# Reading a nanobody's interface with Rbr7, mutation by mutation

Our target was Rbr7, a putative bacterial rubrerythrin: MDKSNTLTILKNAFLIERKGKSLYEKAMDHATDDSVKAFFKDLADDEQEHMNILEKQFKAYMKNGKFMAGGFENDGGAVTPPDILDDTLKNRINAAGFEATAITAAIGFEDKAVKMYAQRAREATDPEEKKMYKQLSAWEKTHLKKLMALEASLIESVWHDNSFWPF

Our starting nanobody, numbered sequentially along its chain, was: EVQLVESGGGVVQPGGSLRLSCAASGFSFEFTPMYWYRQAAGIERELIATILYDGKTLYVDSVKGRFTISRDNSENTMYLQMNSLRAEDTGLYYCARGDLARLKPAYWGQGTLVTVSS

Predicted complex (target, then binder):
Amino acid sequence: MDKSNTLTILKNAFLIERKGKSLYEKAMDHATDDSVKAFFKDLADDEQEHMNILEKQFKAYMKNGKFMAGGFENDGGAVTPPDILDDTLKNRINAAGFEATAITAAIGFEDKAVKMYAQRAREATDPEEKKMYKQLSAWEKTHLKKLMALEASLIESVWHDNSFWPF
Amino acid sequence: EVQLVESGGGVVQPGGSLRLSCAASGFSFEFTPMYWYRQAAGIERELIATILYDGKTLYVDSVKGRFTISRDNSENTMYLQMNSLRAEDTGLYYCARGDLARLKPAYWGQGTLVTVSS
Repeated sequence: MDKSNTLTILKNAFLIERKGKSLYEKAMDHATDDSVKAFFKDLADDEQEHMNILEKQFKAYMKNGKFMAGGFENDGGAVTPPDILDDTLKNRINAAGFEATAITAAIGFEDKAVKMYAQRAREATDPEEKKMYKQLSAWEKTHLKKLMALEASLIESVWHDNSFWPF
Repeated sequence: EVQLVESGGGVVQPGGSLRLSCAASGFSFEFTPMYWYRQAAGIERELIATILYDGKTLYVDSVKGRFTISRDNSENTMYLQMNSLRAEDTGLYYCARGDLARLKPAYWGQGTLVTVSS
């Protein structure tokens, strides 16, 4: 892969992760419940770790013309199973509020990230570059699953609420 | 650009069956809740069913047990199987994609007409 192209892909991925982190930080700031704040804070911290991983690999590629091994030594995102979400979290989020808007927007964002990283993993020829994108795709997929489960629970909780549906 | 195209409407006798399709494009269909609405003459559109990303389905009481919503993520298509059709099921049927932050769906198809008549 062309060196200029590889660096551009890394920069674009970094900017995408920064936008995701900003979304989660804004959702965290709007939340009043500590459990909801912690949920969004954990997602924002993961996005920051993704940015750190991309930055390290950008610098390694600039210096050595190849990706370095072992970029995931501080990876915490894969340890939290999606199905351990606190069942009461849905009751602490207003389905018509900003947090619900952020969840919907985040699902779209995380889906794009999962697909982008999966595609880059297929296109990459450097084994460490390929490994990094595969691991980032899998990590973002855990975020996507958490957000989708929460959104489904919110829809179910308001399904019969005539004051929520304006029809 | 988001596009939703309904098809499969027609004229059917009471007690009959009909299968509607909604072809979707321009968004990540597989991760988006999808909705069916219907509109009888002279009234507002009403939500009748939803299917979530994991295949879970929710129905209003008037169609529960008679209608089945399903999705095929490989074809970006949602379906509504309508059985035991009644005269009050007559109307224009719309598919929509959901968004919790918007109290009304922002994206609709053109609708497909279902007429249940003796």

Every structure and binding outcome here was predicted by computer, and none was measured.

## Ser28→Lys

We began in the nanobody's CDR1 with Ser28→Lys, and the variant ranked worse than the start. The serine had made a hydrogen bond to the target's Asp111. You might expect lysine to suit an aspartate, but its length may have spoiled a short-range contact. The new pose was too uncertain to tell.

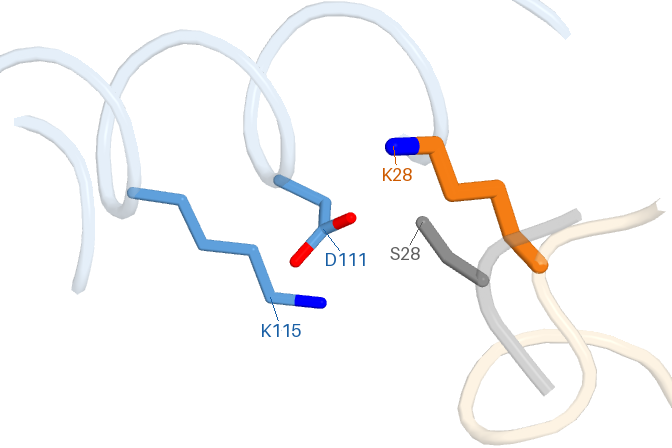
Ser28→Lys beside target Asp111 and Lys115, with the old side chain gray, the new one orange and target residues blue. In every panel, a dashed line is a polar contact in that particular model; the text goes by what most predictions agree on, which may be fewer bonds.

## Leu103→Phe

Over in CDR3, Leu103→Phe left predicted binding essentially unchanged. Leucine had rested against the target's Phe164, and another hydrophobic side chain may have served equally well, although it could not be placed reliably. The start remained our working design.

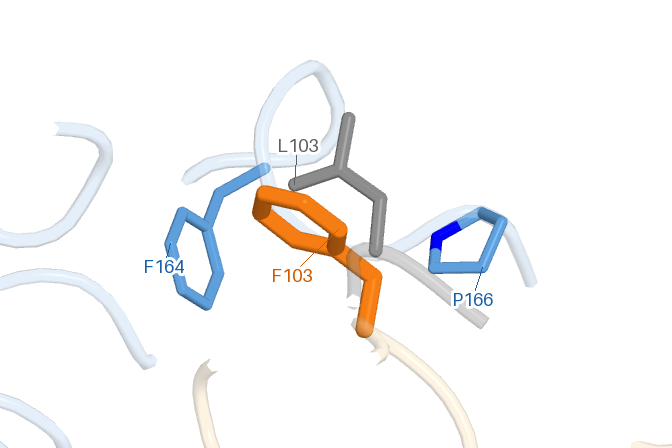
Leu103→Phe with the target's Phe164 and Pro166.

## Leu58→Tyr

With Leu58→Tyr, in CDR2, predicted affinity decreased. Leucine had lain against Glu156 and Trp159 on a target helix. Perhaps it fitted there better than a rigid ring, but we had no dependable pose to check that.

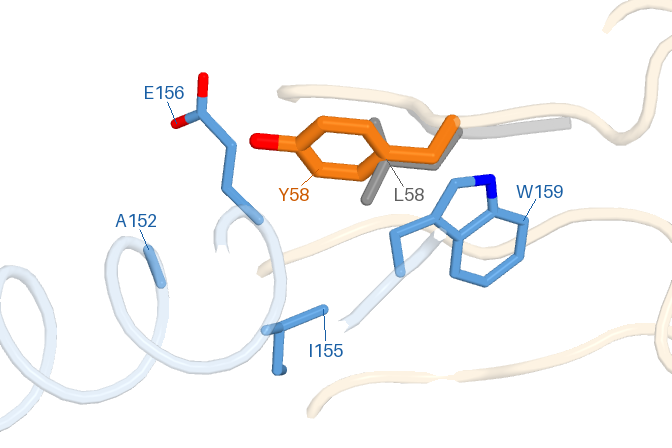
Leu58→Tyr with target Ala152, Ile155, Glu156 and Trp159.

## Tyr53→Asn

Also in CDR2, Tyr53→Asn ranked about level with the start and was not kept. Tyrosine had covered the target's Met148, Ala149 and Ala152 and hydrogen-bonded to the Ala149 backbone. Asparagine held on to Met148 and formed a hydrogen bond with Glu151, which plausibly offset the losses.

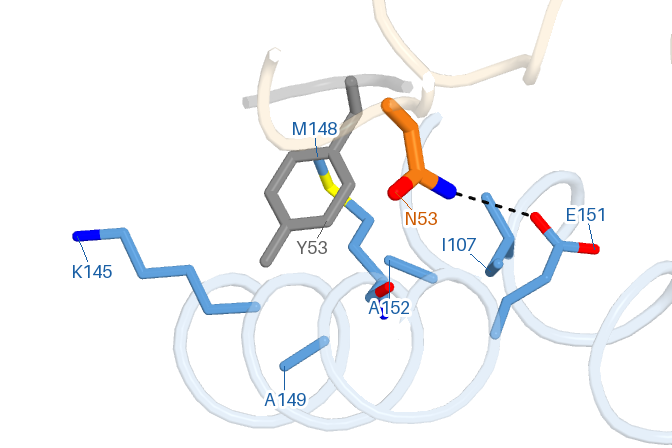
Tyr53→Asn with target residues including Met148, Ala149, Glu151 and Ala152.

## Leu52→Ile and Leu58→Thr

When Leu52→Ile and Leu58→Thr came together in CDR2, the modelled interface deteriorated. Leu52 had touched the target's Ala152 and Ile155, and Leu58 its Glu156 and Trp159. Both replacements branch close to the backbone, which might have disturbed that packing, but the pose was unreliable and either could have been responsible.

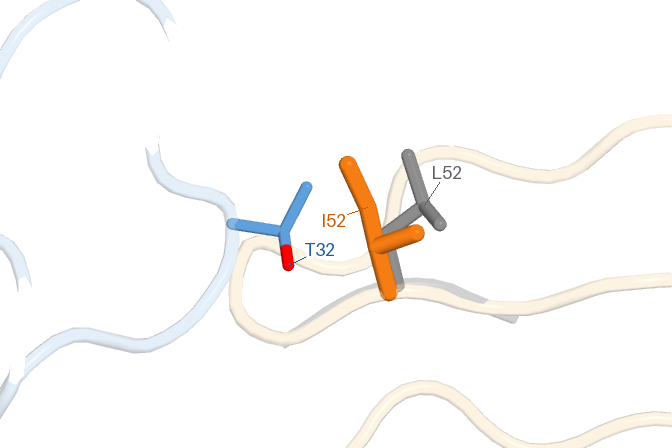
Leu52→Ile, with the old binder laid onto the new pose and the target's Thr32 drawn.

## Pro33→Ile and Asp99→Glu

Next we had Pro33→Ile in CDR1 with Asp99→Glu in CDR3, and predicted binding was improved. Isoleucine kept proline's contacts with the target's Glu151 and Ile155. Glutamate, one carbon longer, settled against the target's Thr104, which aspartate had only grazed.

Either change may have given a closer fit, even though the binder's Tyr53 stopped packing against target Ala149 and Ala152, and its Lys104 left target Pro166. This variant became the working design.

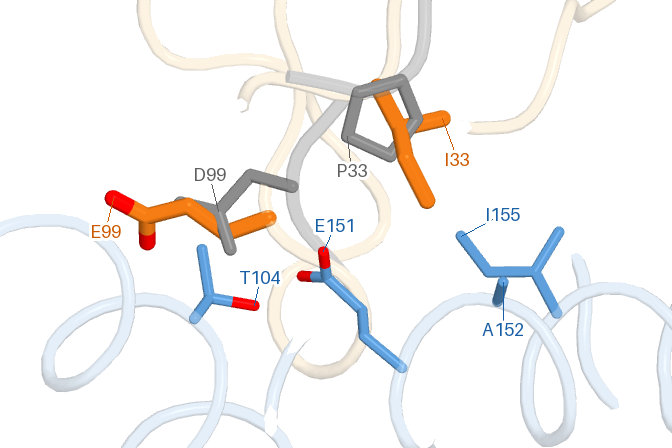
Pro33→Ile and Asp99→Glu with target Thr104, Glu151, Ala152 and Ile155.

## Tyr53→Ser and Leu58→His

The CDR2 pair Tyr53→Ser and Leu58→His ranked far worse. In the working design, Tyr53 now touched the target's Met148 and hydrogen-bonded to Glu151, while Leu58 leaned on Trp159. Giving up hydrophobic surface at both places may have been costly, though no trustworthy pose emerged.

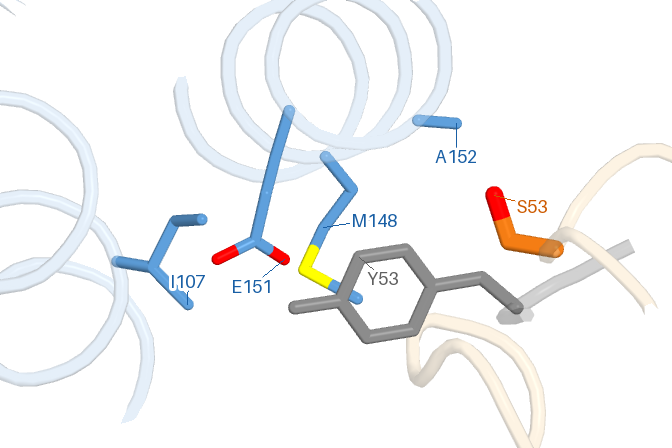
Tyr53→Ser with target Ile107, Met148, Glu151 and Ala152.

## Phe31→Leu and Thr50→Ser

Combining Phe31→Leu in CDR1 with Thr50→Ser in CDR2 reduced predicted binding. Phe31 had sat against the target's Asp111, Leu144 and Met148, and Thr50 against Trp159. Serine lacks threonine's methyl group, which may have mattered beside that ring, but the new geometry was uncertain and the two effects could not be separated.

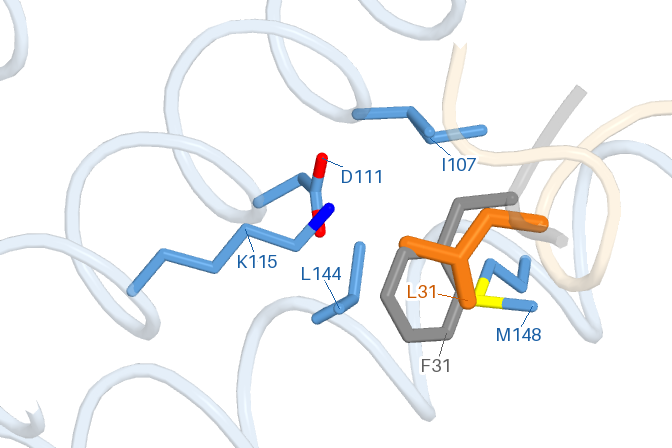
Phe31→Leu with target Ile107, Asp111, Lys115, Leu144 and Met148.

## Gly98→His

Back in CDR3, Gly98→His increased predicted affinity. Glycine, having no side chain, had made no lasting contact. Histidine both packed against the target's Thr104 and hydrogen-bonded to it, while the binder's Tyr35 picked up target Trp159. A polar ring plausibly suited threonine, which offers both a methyl and a hydroxyl. The mutation was carried forward.

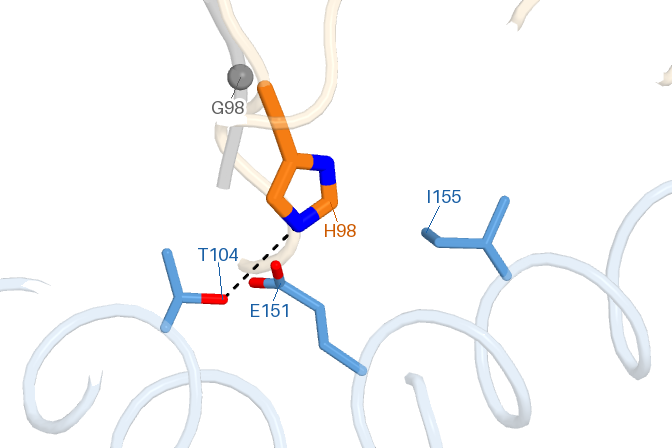
Gly98→His with target Thr104, Glu151 and Ile155.

## Phe31→Val

Then came Phe31→Val in CDR1, and the modelled interface improved. Valine retained the target's Asp111, Leu144 and Met148 and added Ile107. Next door, the binder's Glu30 gained a salt bridge to target Lys115, though it also neared the like-charged Asp111, and the binder's Ile33 lost target Glu151.

How could a smaller residue touch more? Perhaps its compact shape let the loop sit closer. Val31 joined the working design.

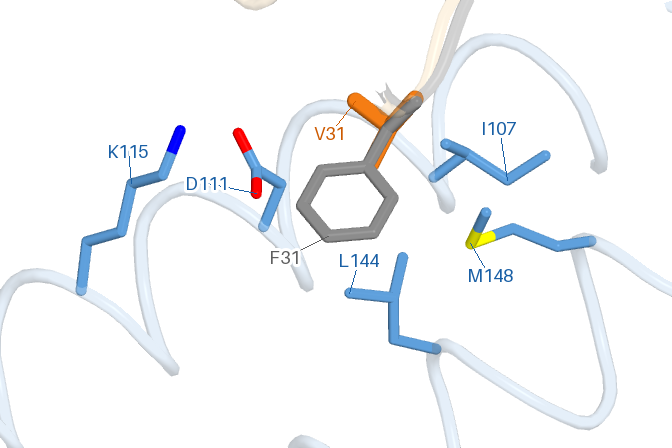
Phe31→Val with target Ile107, Asp111, Lys115, Leu144 and Met148.

## Leu58→Tyr, in a new background

On this updated design, Leu58→Tyr again ranked worse. Tyrosine kept leucine's packing with the target's Glu156 and Trp159 and added a hydrogen bond to Glu156, while the binder's Tyr53 gained bonds to the target backbone. But the binder's Val31, Tyr35 and Lys56 lost packing against Leu144, Trp159 and Glu156, respectively. Those losses may have outweighed the extra hydrogen bonds.

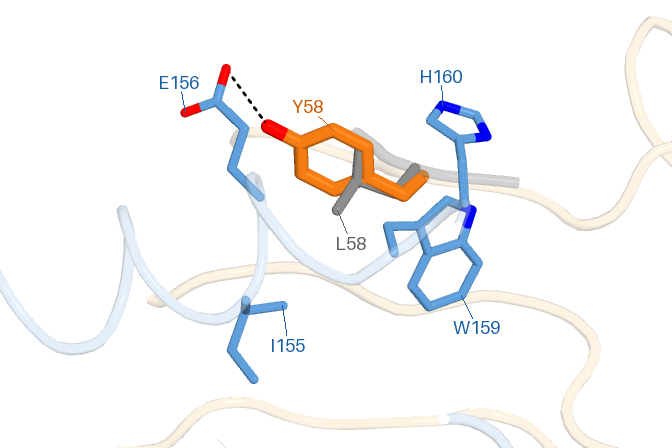
Leu58→Tyr with target Ile155, Glu156, Trp159 and His160.

## Glu30→Gln and Thr50→Val

With Glu30→Gln in CDR1 and Thr50→Val in CDR2, predicted affinity decreased sharply. Neutral glutamine removed the like charge near the target's Asp111, but gave up the Lys115 salt bridge and merely brushed Met148. Valine still met target Trp159, as threonine had, while the binder's Ile33 and Tyr35 lost Ile155 and Trp159. The salt bridge was a reasonable suspect, but neither mutation was tested alone.

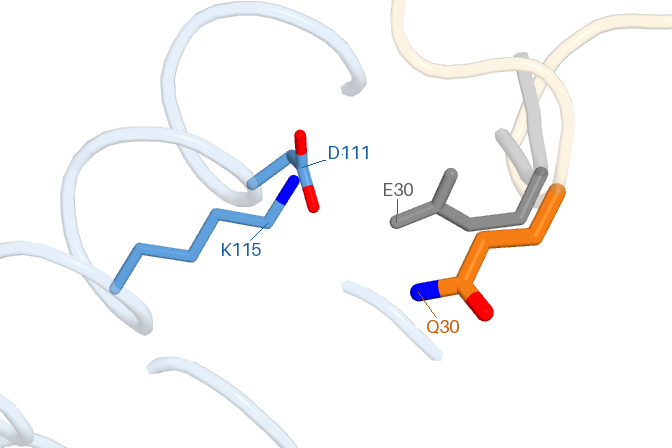
Glu30→Gln with the target's Asp111 and Lys115.

## Tyr35→Ile

Tyr35→Ile, in CDR1, made no appreciable difference to predicted binding. Tyrosine had contacted the target's Trp159, whereas isoleucine contacted Trp165. Trading one tryptophan for another apparently came out even, and Tyr35 stayed.

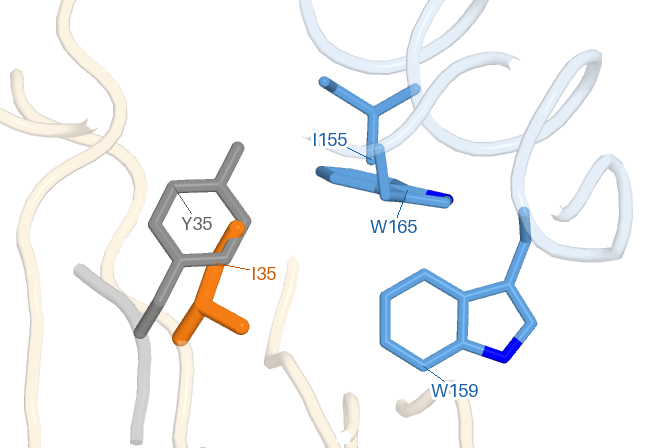
Tyr35→Ile with target Ile155, Trp159 and Trp165.

## Lys56→Phe

After Lys56→Phe in CDR2, the modelled interface deteriorated greatly. Lysine had lain along the target's Glu156 and formed a salt bridge with it. Phenylalanine has no charge to offer a carboxylate, so losing that pairing was the likely cause, although the variant could not be positioned with confidence.

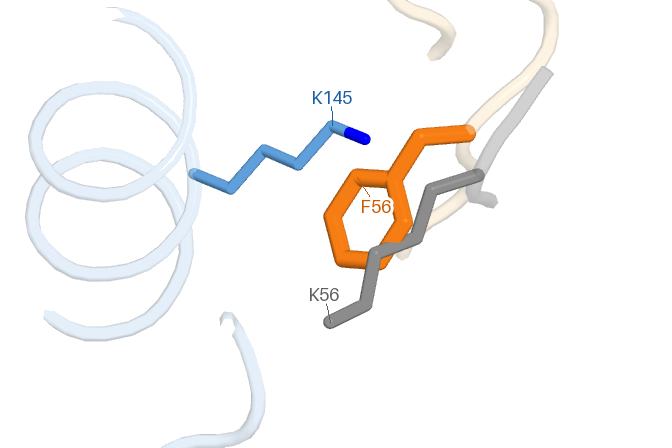
Lys56→Phe, with the old binder laid onto the new pose and the target's Lys145 drawn.

## Phe29→Ile and Tyr53→His

Phe29→Ile in CDR1 with Tyr53→His in CDR2 ranked about the same as the working design and was set aside. Position 29 had no persistent target contact either way. Histidine preserved tyrosine's packing with target Met148 and its bond to Glu151, and added a bond to the Met148 backbone. Meanwhile, the binder's Ser28 lost its bonds to Asp111 and Lys115, so gains and losses may have cancelled.

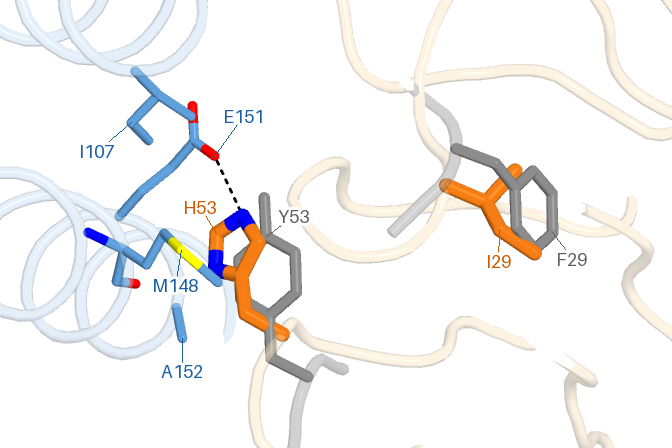
Tyr53→His and Phe29→Ile with target Ile107, Met148, Glu151 and Ala152.

## Tyr53→Arg and Arg102→Tyr

Pairing Tyr53→Arg in CDR2 with Arg102→Tyr in CDR3 greatly reduced predicted binding. Arg53 kept the target's Met148, reached Ile107 and made a salt bridge with Glu151. Tyr102 lost arginine's faint touch on target Ala96.

Those contacts hardly explained the drop. Elsewhere, however, the binder's Val31 lost Ile107 and Leu144, and its Tyr35 lost Trp159, suggesting that the wider interface had been disturbed.

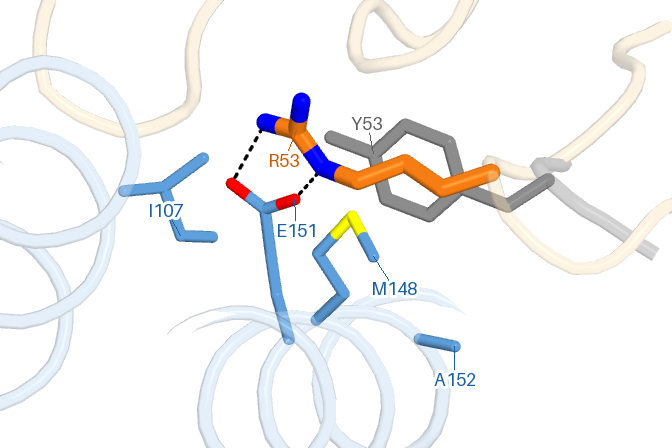
Tyr53→Arg with target Ile107, Met148, Glu151 and Ala152.

## Phe31→Val, Pro33→Ile, Gly98→His and Asp99→Glu together

The best design overall carried these four mutations. It ranked far better than the start, and its interface was predicted with moderate confidence.

Its sequence was: EVQLVESGGGVVQPGGSLRLSCAASGFSFEVTIMYWYRQAAGIERELIATILYDGKTLYVDSVKGRFTISRDNSENTMYLQMNSLRAEDTGLYYCARHELARLKPAYWGQGTLVTVSS

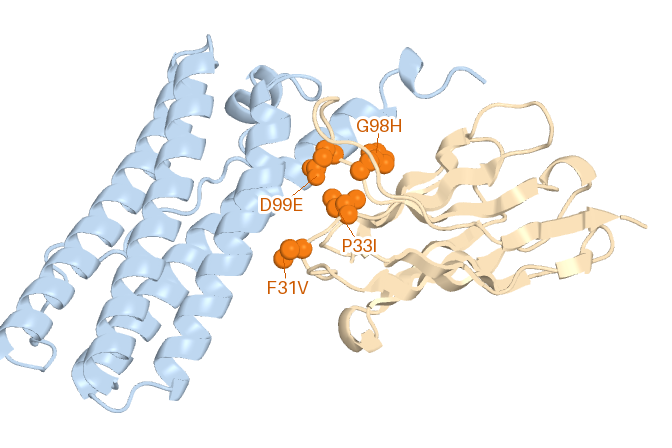
The whole final complex, with the target pale blue, the binder pale orange and side chains that differ from the start as orange spheres.

So what did Rbr7 want from a binder? In CDR1, the predictions favored a compact valine at position 31 against the target's Ile107, Leu144 and Met148. Nearby, they favored a small hydrogen-bonding residue at 28 and possibly an acid at 30, facing the target's Asp111 and Lys115.

Hydrophobic side chains at binder positions 33 and 52 covered target Ile155, while the binder's Tyr35, Leu47, Thr50 and Leu58 gathered around Trp159. The predictions favored leucine at 58 and a positive charge at 56, opposite target Glu156. In CDR3 they preferred histidine to glycine at 98, although its Thr104 contact was not evident in the final model. Ile33 and Glu99 were supported only as a pair.

Positions 35, 53 and 103 tolerated some variation. What the predictions argued against was lysine at 28, tyrosine at 58, phenylalanine at 56, and new polar contacts that came at the expense of packing elsewhere.